Our target was the UPF0434 protein G3I18_36475, with this sequence: MKPDDPLLRILACPLDKGPLRLLAADDGEGEALYNPRLRRRYPVVDGIPQLLPSSGEQVPEEEHERLLARAAEAPGTAP

Our starting binder was an antibody Fv, with a heavy chain (HC) and a light chain (LC): VH: QVQLVQSGAEVKKPGASVKVSCKASGYTFKNFDIHWVRQAPGQGLEWMGYIDPKRGEINYNEKFKGKATMTSDTSASTAYMELSSLRSDDTAVYYCARYDKKYSGLTYWGQGTTVTVSS VL: DIVMTQSPSTLSASVGDRVTITCKASQSVRLMLAWYQQKPGKAPKLLISDAIILQSGVPSRFSGSGSGTEFTLTISSLQPDDFATYFCQQDSRSPYTFGQGTKLEIK

This is the structural model for those sequences.
């Protein structure tokens, strides 16, 4: 999934309906979409986001700060 | 099947130390954080902290820094918590529990270890 | 620390009743709240995560609602197996504090 993919503007977290940020694959973790508000990560499998509530994983606080440093800005995010 | 088995009950005098073990089976130990939760007699649950066995990182509840020391031995699939300088108000049941990211919670718990501190 | 306050502390009810237990956070935890059930002499059991997500194997008479600072656990038709103590826990910000508990007793 490309960082400027137009889908990033319309995809929303299934729990809070807010924007998601793209995470590149890293250290045994696949490509994902990240909700920094709830610290939830959703996998992207073969370019297809897995956005069922049960598909998400909870990220611990210390991992959250690392992920924010590498996450792409969500397109069209309102302040 | 996922199982956490804790060491047996301990009776200690004030000023002593105790080390509680939590042996895991049925899953890849290093891939899941182990949390520790205590429950004093007739009281509620109190979160003490967790250890990440993969990286050796620990997040303590500040209340228990200097009292509790959390460690793990990946080769033995075992987490440990040592309590130092025991006082009577350390008397409690101590639980270990596995955090499951997929379920956003503590889904597998040990049976609990009763630590009794009395003179 | 985020203080989690449950009410009531004790609730007496009969089989078949609809019961509601509340949990208030001293600051917003968004949706990052779990509910646990504990029976005497046993470890807690996770019922609900993320305020609303029912765990596998938990009966559908249990439900969660709320966000921010106020949350509820509802049992739509109380069964004998449901008499226990219930705890909320936030995992938004360390330390991941529990509420004081609500003991649900048979009337």
């Amino acid at each position: 999934m490309k960082p400027d993919d137009p889908l990033l503007r319309i995809l929303a977290c299934p729990l809070d309906k807010g924007p998601l940020r793209l995470l590149a694959a890293d250290d045994g973790e696949g490509e994902a979409l990240y909700n920094p508000r709830l610290r939830r990560r959703y996998p992207v499998v073969d370019g297809i986001p897995q956005l069922l509530p049960s598909s998400g994983e909870q990220v611990p606080e210390e991992e959250h700060e690392r992920l924010l440093a590498r996450a792409a800005e969500a397109p069209g995010t309102a302040p | 099947q996922v199982q956490l088995v804790q060491s047996g009950a301990e009776v200690k005098k004030p000023g002593a130390s105790v080390k509680v073990s939590c042996k895991a089976s049925g899953y890849t130990f290093k891939n899941f954080d182990i949390h520790w939760v205590r429950q004093a007699p007739g009281q509620g649950l109190e979160w003490m902290g967790y250890i990440d066995p993969k990286r050796g990182e620990i997040n303590y509840n500040e209340k228990f820094k200097g009292k509790a020391t959390m460690t793990s031995d990946t080769s033995a699939s075992t987490a440990y918590m040592e309590l130092s300088s025991l006082r009577s108000d350390d008397t409690a049941v101590y639980y270990c529990a596995r955090y499951d990211k997929k379920y956003s919670g503590l889904t597998y718990w040990g049976q609990g270890t009763t630590v009794t501190v009395s003179s | 620390d985020i203080v989690m306050t449950q009410s009531p502390s004790t609730l007496s009810a009969s089989v078949g009743d609809r019961v509601t237990i509340t949990c208030k956070a001293s600051q917003s935890v968004r949706l990052m709240l779990a509910w646990y059930q504990q029976k005497p002499g046993k470890a807690p059991k996770l019922l609900i995560s993320d305020a609303i997500i029912l765990q596998s194997g938990v009966p559908s008479r249990f439900s969660g609602s709320g966000s921010g600072t106020e949350f509820t656990l509802t049992i739509s038709s109380l069964q004998p197996d449901d008499f226990a103590t219930y705890f909320c826990q936030q995992d938004s910000r360390s330390p991941y504090t529990f509420g004081q508990g609500t003991k649900l007793e048979i009337k």

Let's begin with the site. The target offered two leucines, Leu15 and Leu38, and a basic stretch formed by Arg37 in a loop and Arg39 and Arg40 on a strand. Another loop carried Glu57 and Gln58 toward an acidic helix bearing Glu61, Glu62 and Glu63. Residues labelled HC or LC are the antibody's, numbered sequentially along each chain, and all others are the target's.

Every structure and binding effect here was predicted by a model, and none was measured in an experiment. Each design was compared with the best one so far, which I'll call the reference.

## Design 1: HC D33E

HC D33E lengthened an aspartate in CDR-H1 that sat near the like charge of target Glu62. Here was the call: predicted binding was up, and this design became the reference.

HC Glu33 only grazed Pro60, but the close approach to Glu62 was gone, perhaps because the longer side chain could hold its charge elsewhere. Other contacts shifted too. HC Arg55 gained a salt bridge to Glu63, HC Lys102 reached Arg40 and Ser54, and HC Lys101 let go of Pro60 and Glu63.

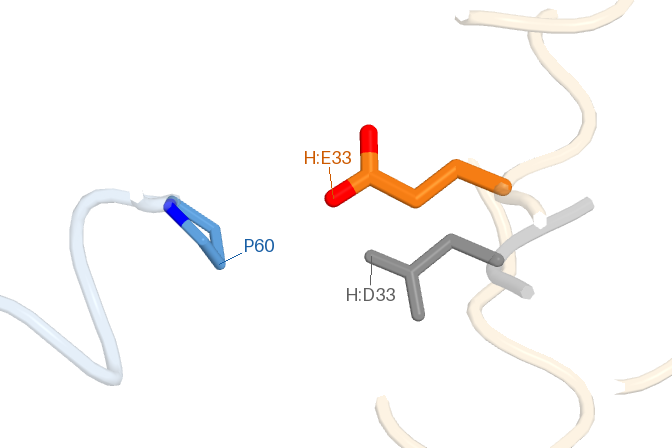
HC D33E beside target Pro60, with the old side chain in gray, the new one in orange and the target in blue. In every panel, a dashed line is a polar contact in that particular model; the discussion ignores those that don't recur across predictions.

## Design 2: HC K101Q

HC K101Q removed a charge from CDR-H3. The lysine lay against target Glu57 and Gln58, with backbone hydrogen bonds to Arg40 and Gln58. As long as this mutation was included, the binder was expected to underperform the reference badly.

No reliable pose emerged. Glutamine can make the same backbone bonds, so the loss probably traced to the side chain, perhaps its charge near Glu57.

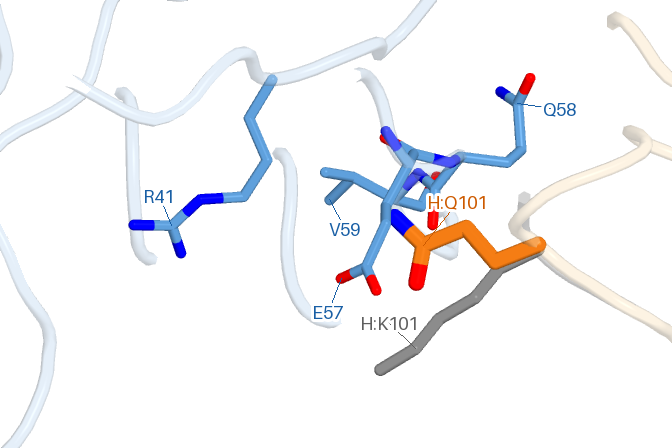
HC K101Q laid onto the reference pose, near target Glu57, Gln58 and Val59.

## Design 3: LC M32L

LC M32L replaced a CDR-L1 methionine that rested on target Leu38. With it, the binder ranked far below the reference in predicted binding.

The new contacts were uncertain. Both residues are hydrophobic, but branched leucine may not have fitted where a slender, flexible methionine did.

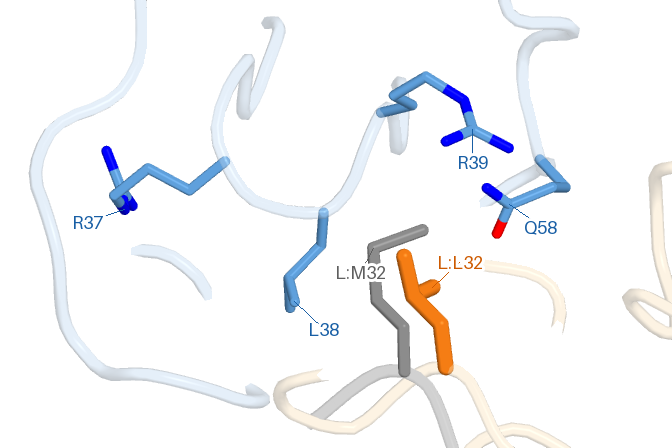
LC M32L with target Arg37, Leu38, Arg39 and Gln58.

## Design 4: HC K102N

HC K102N changed a CDR-H3 lysine that touched target Ser54 and bonded through its backbone to Arg40. Judged against the reference, it conferred greatly diminished binding in the model.

The complex could not be placed with confidence. Possibly the shorter, neutral asparagine lost Ser54 or altered the shape of the loop.

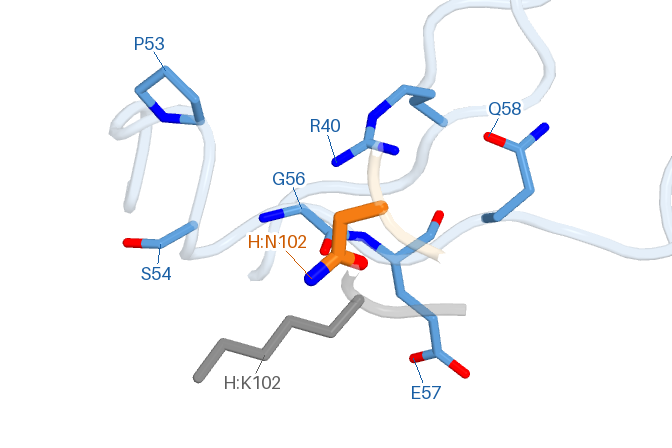
HC K102N with target Arg40, Ser54 and their neighbours.

## Design 5: HC S104T

HC S104T added a methyl group to a CDR-H3 serine that hydrogen-bonded to target Arg40 and Gln58. The computed call was that binding went down.

There was no dependable structure to inspect. Threonine keeps the hydroxyl, so the extra bulk may have crowded the site or turned that group from its partners.

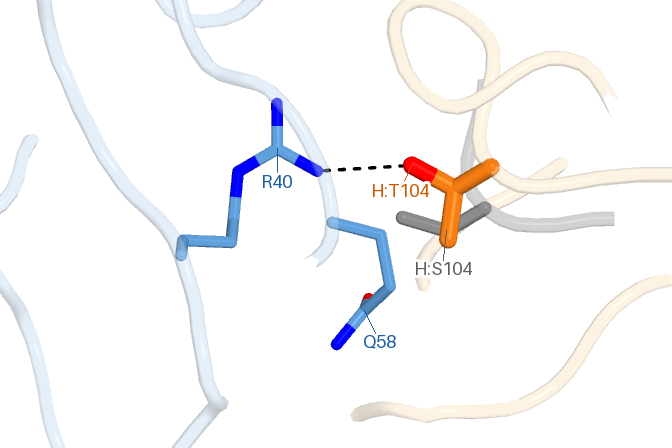
HC S104T with target Arg40 and Gln58.

## Design 6: HC Y99N

HC Y99N put a small amide in place of the CDR-H3 tyrosine that leaned on target Gln58. A binder carrying it was predicted to fall far short of the reference.

Its pose was unresolved, but asparagine plausibly could not replace the broad surface of an aromatic ring.

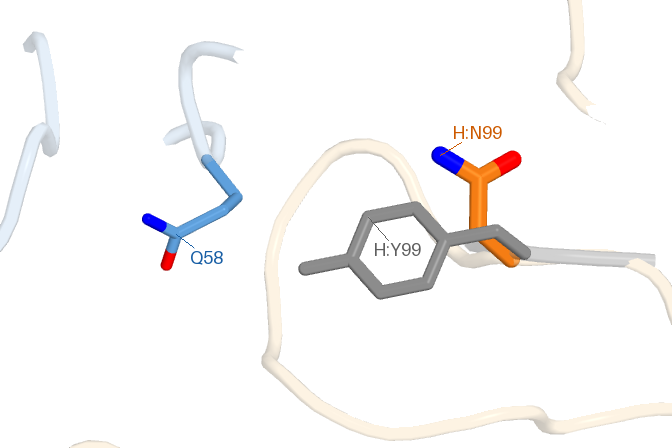
HC Y99N laid onto the reference pose, beside target Gln58.

## Design 7: LC S94K

LC S94K placed a positive charge in CDR-L3, where the serine had a backbone hydrogen bond to target Glu61. With it, predicted binding ranked alongside the reference, and the mutation was not kept.

LC Lys94 preserved that bond, packed against Glu61 and formed a salt bridge with Glu62, which also gained a hydrogen bond from HC Asn59. The added contacts did not explain the flat result. The cost of desolvating and ordering a lysine may have cancelled them.

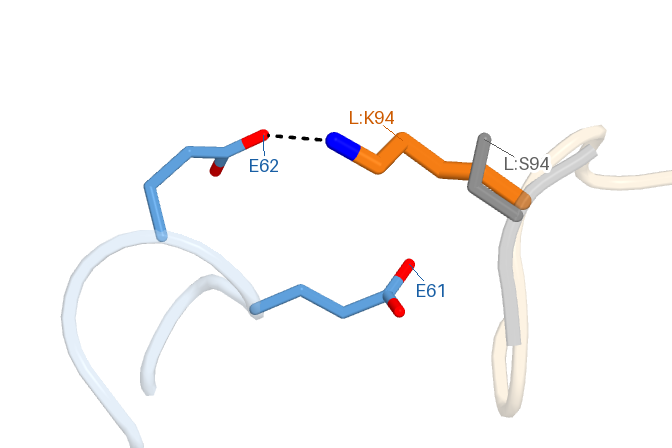
LC S94K with target Glu61 and Glu62.

## Design 8: HC R55N

HC R55N removed a CDR-H2 arginine that formed a salt bridge with target Glu63 but also sat near the like charge of Arg66. Against the reference, it conferred weaker predicted binding.

Without a trustworthy pose, I can only infer that the salt bridge was worth more than any relief from repulsion.

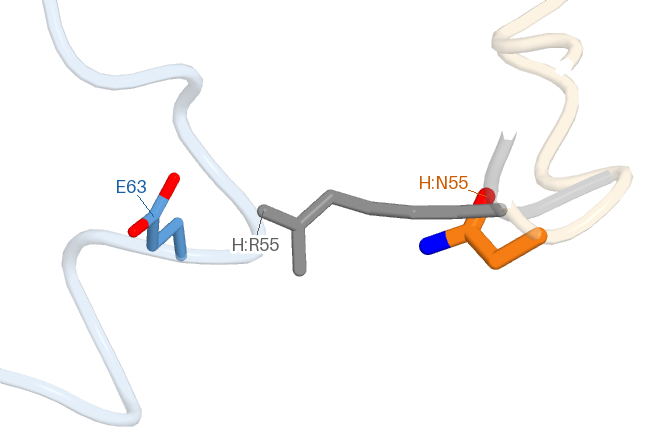
HC R55N with target Glu63.

## Design 9: HC K101L

HC K101L put a hydrophobic residue where the lysine lay along target Glu57 and Gln58. The call here was that modelled binding dropped sharply.

The model settled on no clear arrangement. Nonpolar packing alone apparently could not stand in for lysine.

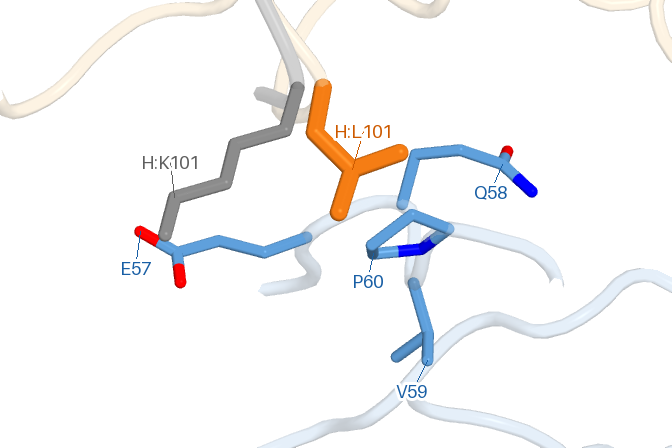
HC K101L laid onto the reference pose, along target Glu57 to Pro60.

## Design 10: HC K101G

HC K101G deleted the side chain that touched target Glu57 and Gln58. With glycine there, the binder was expected to trail the reference by a wide margin.

No convincing pose was found. Besides losing the packing, glycine may have loosened the backbone that bonded to Arg40 and Gln58.

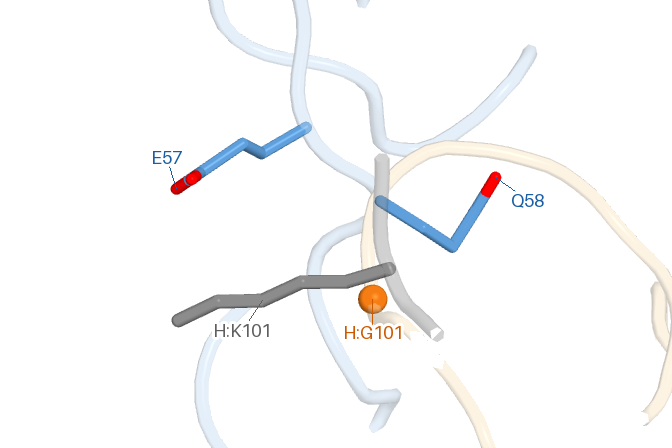
HC K101G laid onto the reference pose, near target Glu57 and Gln58.

## Design 11: HC K101R

HC K101R exchanged the lysine beside target Glu57 and Gln58 for another positive residue. This binder was predicted to rank far below the reference.

Its contacts could not be assigned, but charge alone seemed insufficient. Arginine's broad guanidinium group may not have suited a space that accepted lysine.

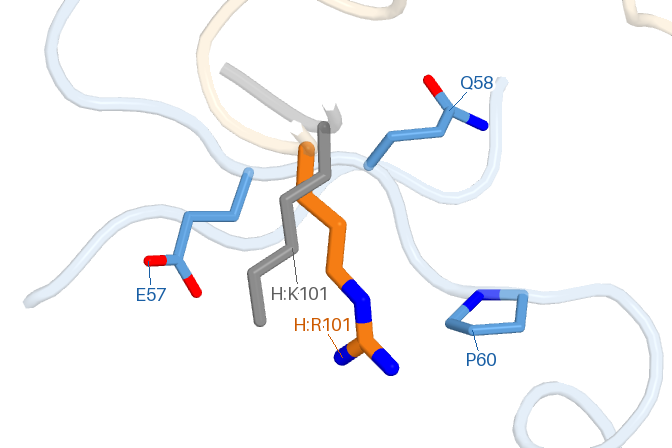
HC K101R with target Glu57, Gln58 and Pro60.

## Design 12: HC Y99F

HC Y99F took the hydroxyl off the ring that rested on target Gln58. Judged against the reference, it conferred improved predicted binding, and it was carried forward with HC D33E.

HC Phe99 still lay against Gln58. That glutamine gained a hydrogen bond to LC Asp91, while losing its bond to HC Ser104 and its packing with HC Lys101. Taken with the asparagine result, this suggested that the ring was the useful part, and that the hydroxyl hindered a better arrangement around Gln58.

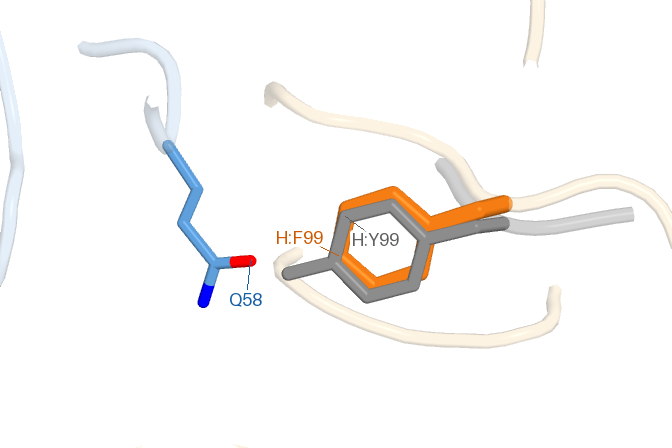
HC Y99F with target Gln58.

## Design 13: LC R30N

LC R30N put a short, neutral residue in place of a CDR-L1 arginine that lay against target Arg37. Here the call was that computed binding rose, and the mutation joined the reference.

LC Asn30 hydrogen-bonded to the backbone of Arg37. A directed polar bond probably suited this basic stretch better than a contact between two arginines.

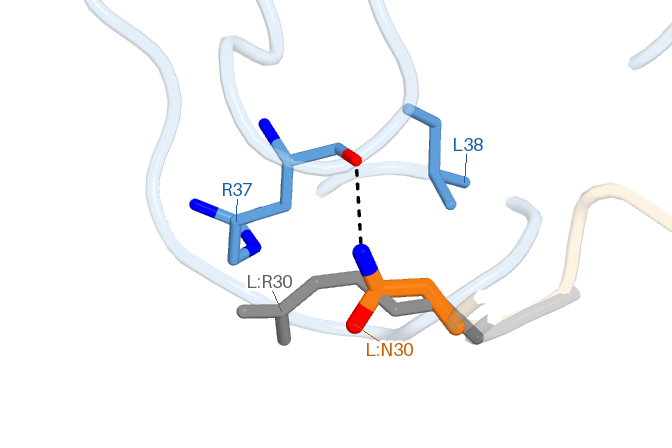
LC R30N with target Arg37 and Leu38.

## Design 14: HC K101G

HC K101G came up again in the updated reference. The lysine now both touched target Glu57 and formed a salt bridge with it, while retaining its backbone bonds. As long as glycine was included, the binder was predicted to underperform severely.

The pose was again uncertain. The changes elsewhere had apparently not eased the dependence on this lysine.

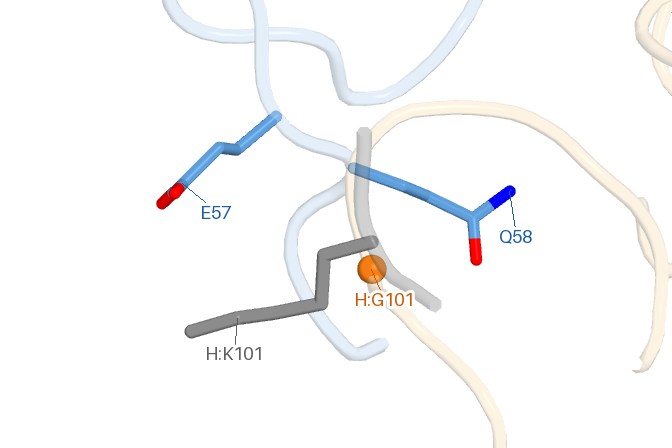
HC K101G laid onto the updated reference pose, near target Glu57 and Gln58.

## Design 15: HC K101L

HC K101L also returned, replacing the lysine paired with target Glu57. With it, expected binding ranked far below the reference.

No firm structure resulted, but leucine cannot form a salt bridge, which likely contributed.

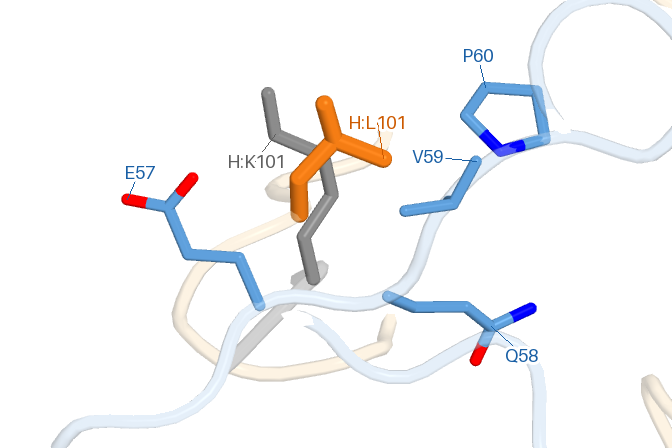
HC K101L with target Glu57, Gln58, Val59 and Pro60.

## Design 16: HC S104G

HC S104G removed the serine side chain at a position that now hydrogen-bonded only to target Arg40. Compared with the reference, it conferred much weaker modelled binding.

The geometry remained in doubt. Since threonine had also lost ground, the position seemed to need a hydroxyl on a small side chain, though glycine's flexibility may have mattered too.

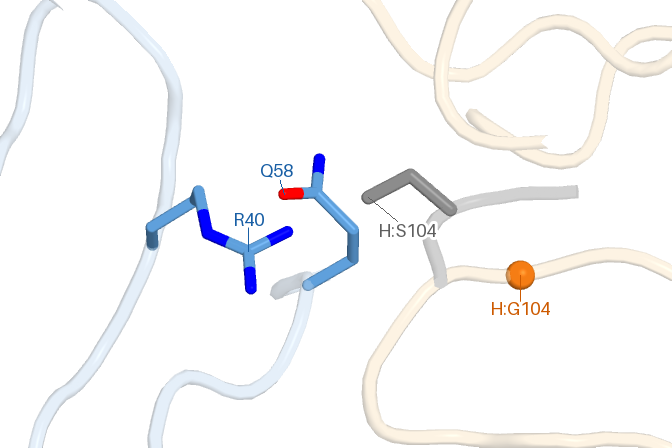
HC S104G with target Arg40 and Gln58.

## Design 17: LC D50R

LC D50R reversed the charge of a CDR-L2 aspartate that touched target Leu15 and formed a salt bridge with Arg40. The call was that predicted binding fell steeply.

LC Arg50 still touched Leu15 and gained a hydrogen bond to Gln58, but it set a positive charge beside Arg40. LC Met32 and LC Asp91 also lost their contacts with Gln58. Turning attraction into repulsion was probably the main cost.

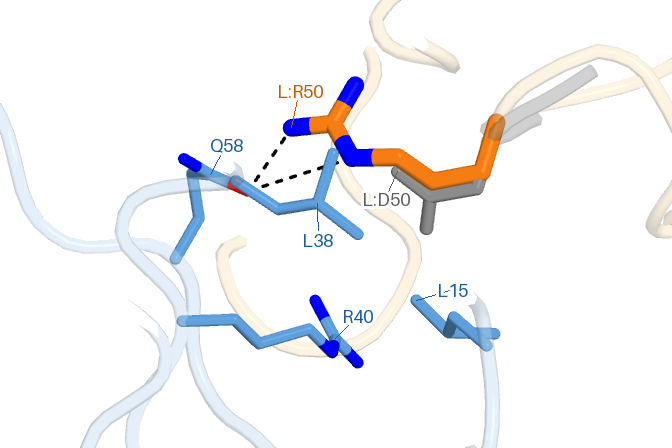
LC D50R with target Leu15, Leu38, Arg40 and Gln58.

## What the predictions favored

The best design overall carried HC D33E/Y99F and LC R30N: VH: QVQLVQSGAEVKKPGASVKVSCKASGYTFKNFEIHWVRQAPGQGLEWMGYIDPKRGEINYNEKFKGKATMTSDTSASTAYMELSSLRSDDTAVYYCARFDKKYSGLTYWGQGTTVTVSS VL: DIVMTQSPSTLSASVGDRVTITCKASQSVNLMLAWYQQKPGKAPKLLISDAIILQSGVPSRFSGSGSGTEFTLTISSLQPDDFATYFCQQDSRSPYTFGQGTKLEIK

It ranked far above the start in predicted binding, and its interface was modelled with moderate confidence.

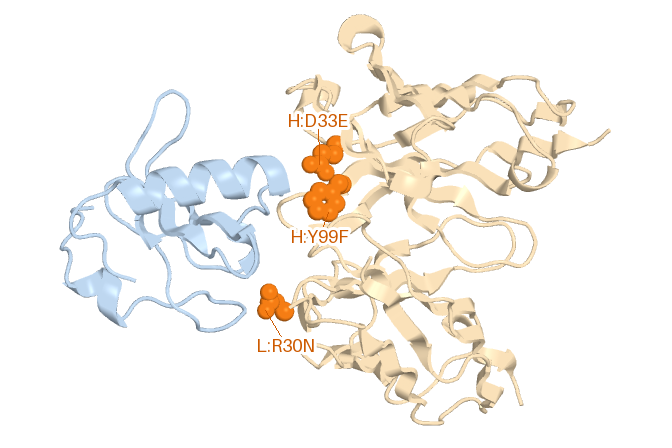
The whole final complex, with the target in pale blue, the binder in pale orange and the side chains that differ from the start as orange spheres.

So what did this target want? In CDR-H3, facing target Arg40, Glu57 and Gln58, the predictions favored an aromatic ring without a hydroxyl at HC 99, lysines at HC 101 and 102, and serine at HC 104. Toward the acidic helix, they preferred glutamate to aspartate at HC 33, and arginine at HC 55 to pair with Glu63.

On the light chain, they favored a neutral hydrogen-bonding residue at LC 30 for the Arg37 backbone, methionine at LC 32 against Leu38, and aspartate at LC 50 opposite Arg40. CDR-L3 supplied hydrogen bonds to Arg39, Gln58 and Glu61, and an extra salt bridge from LC 94 brought no predicted gain.

The things to avoid, by these predictions, were arginine at LC 30 or LC 50, loss of the ring at HC 99, and every replacement tried for HC Lys101. Even conservative swaps were costly at HC 101, HC 104 and LC 32, where the shape of the side chain seemed to matter along with its chemistry.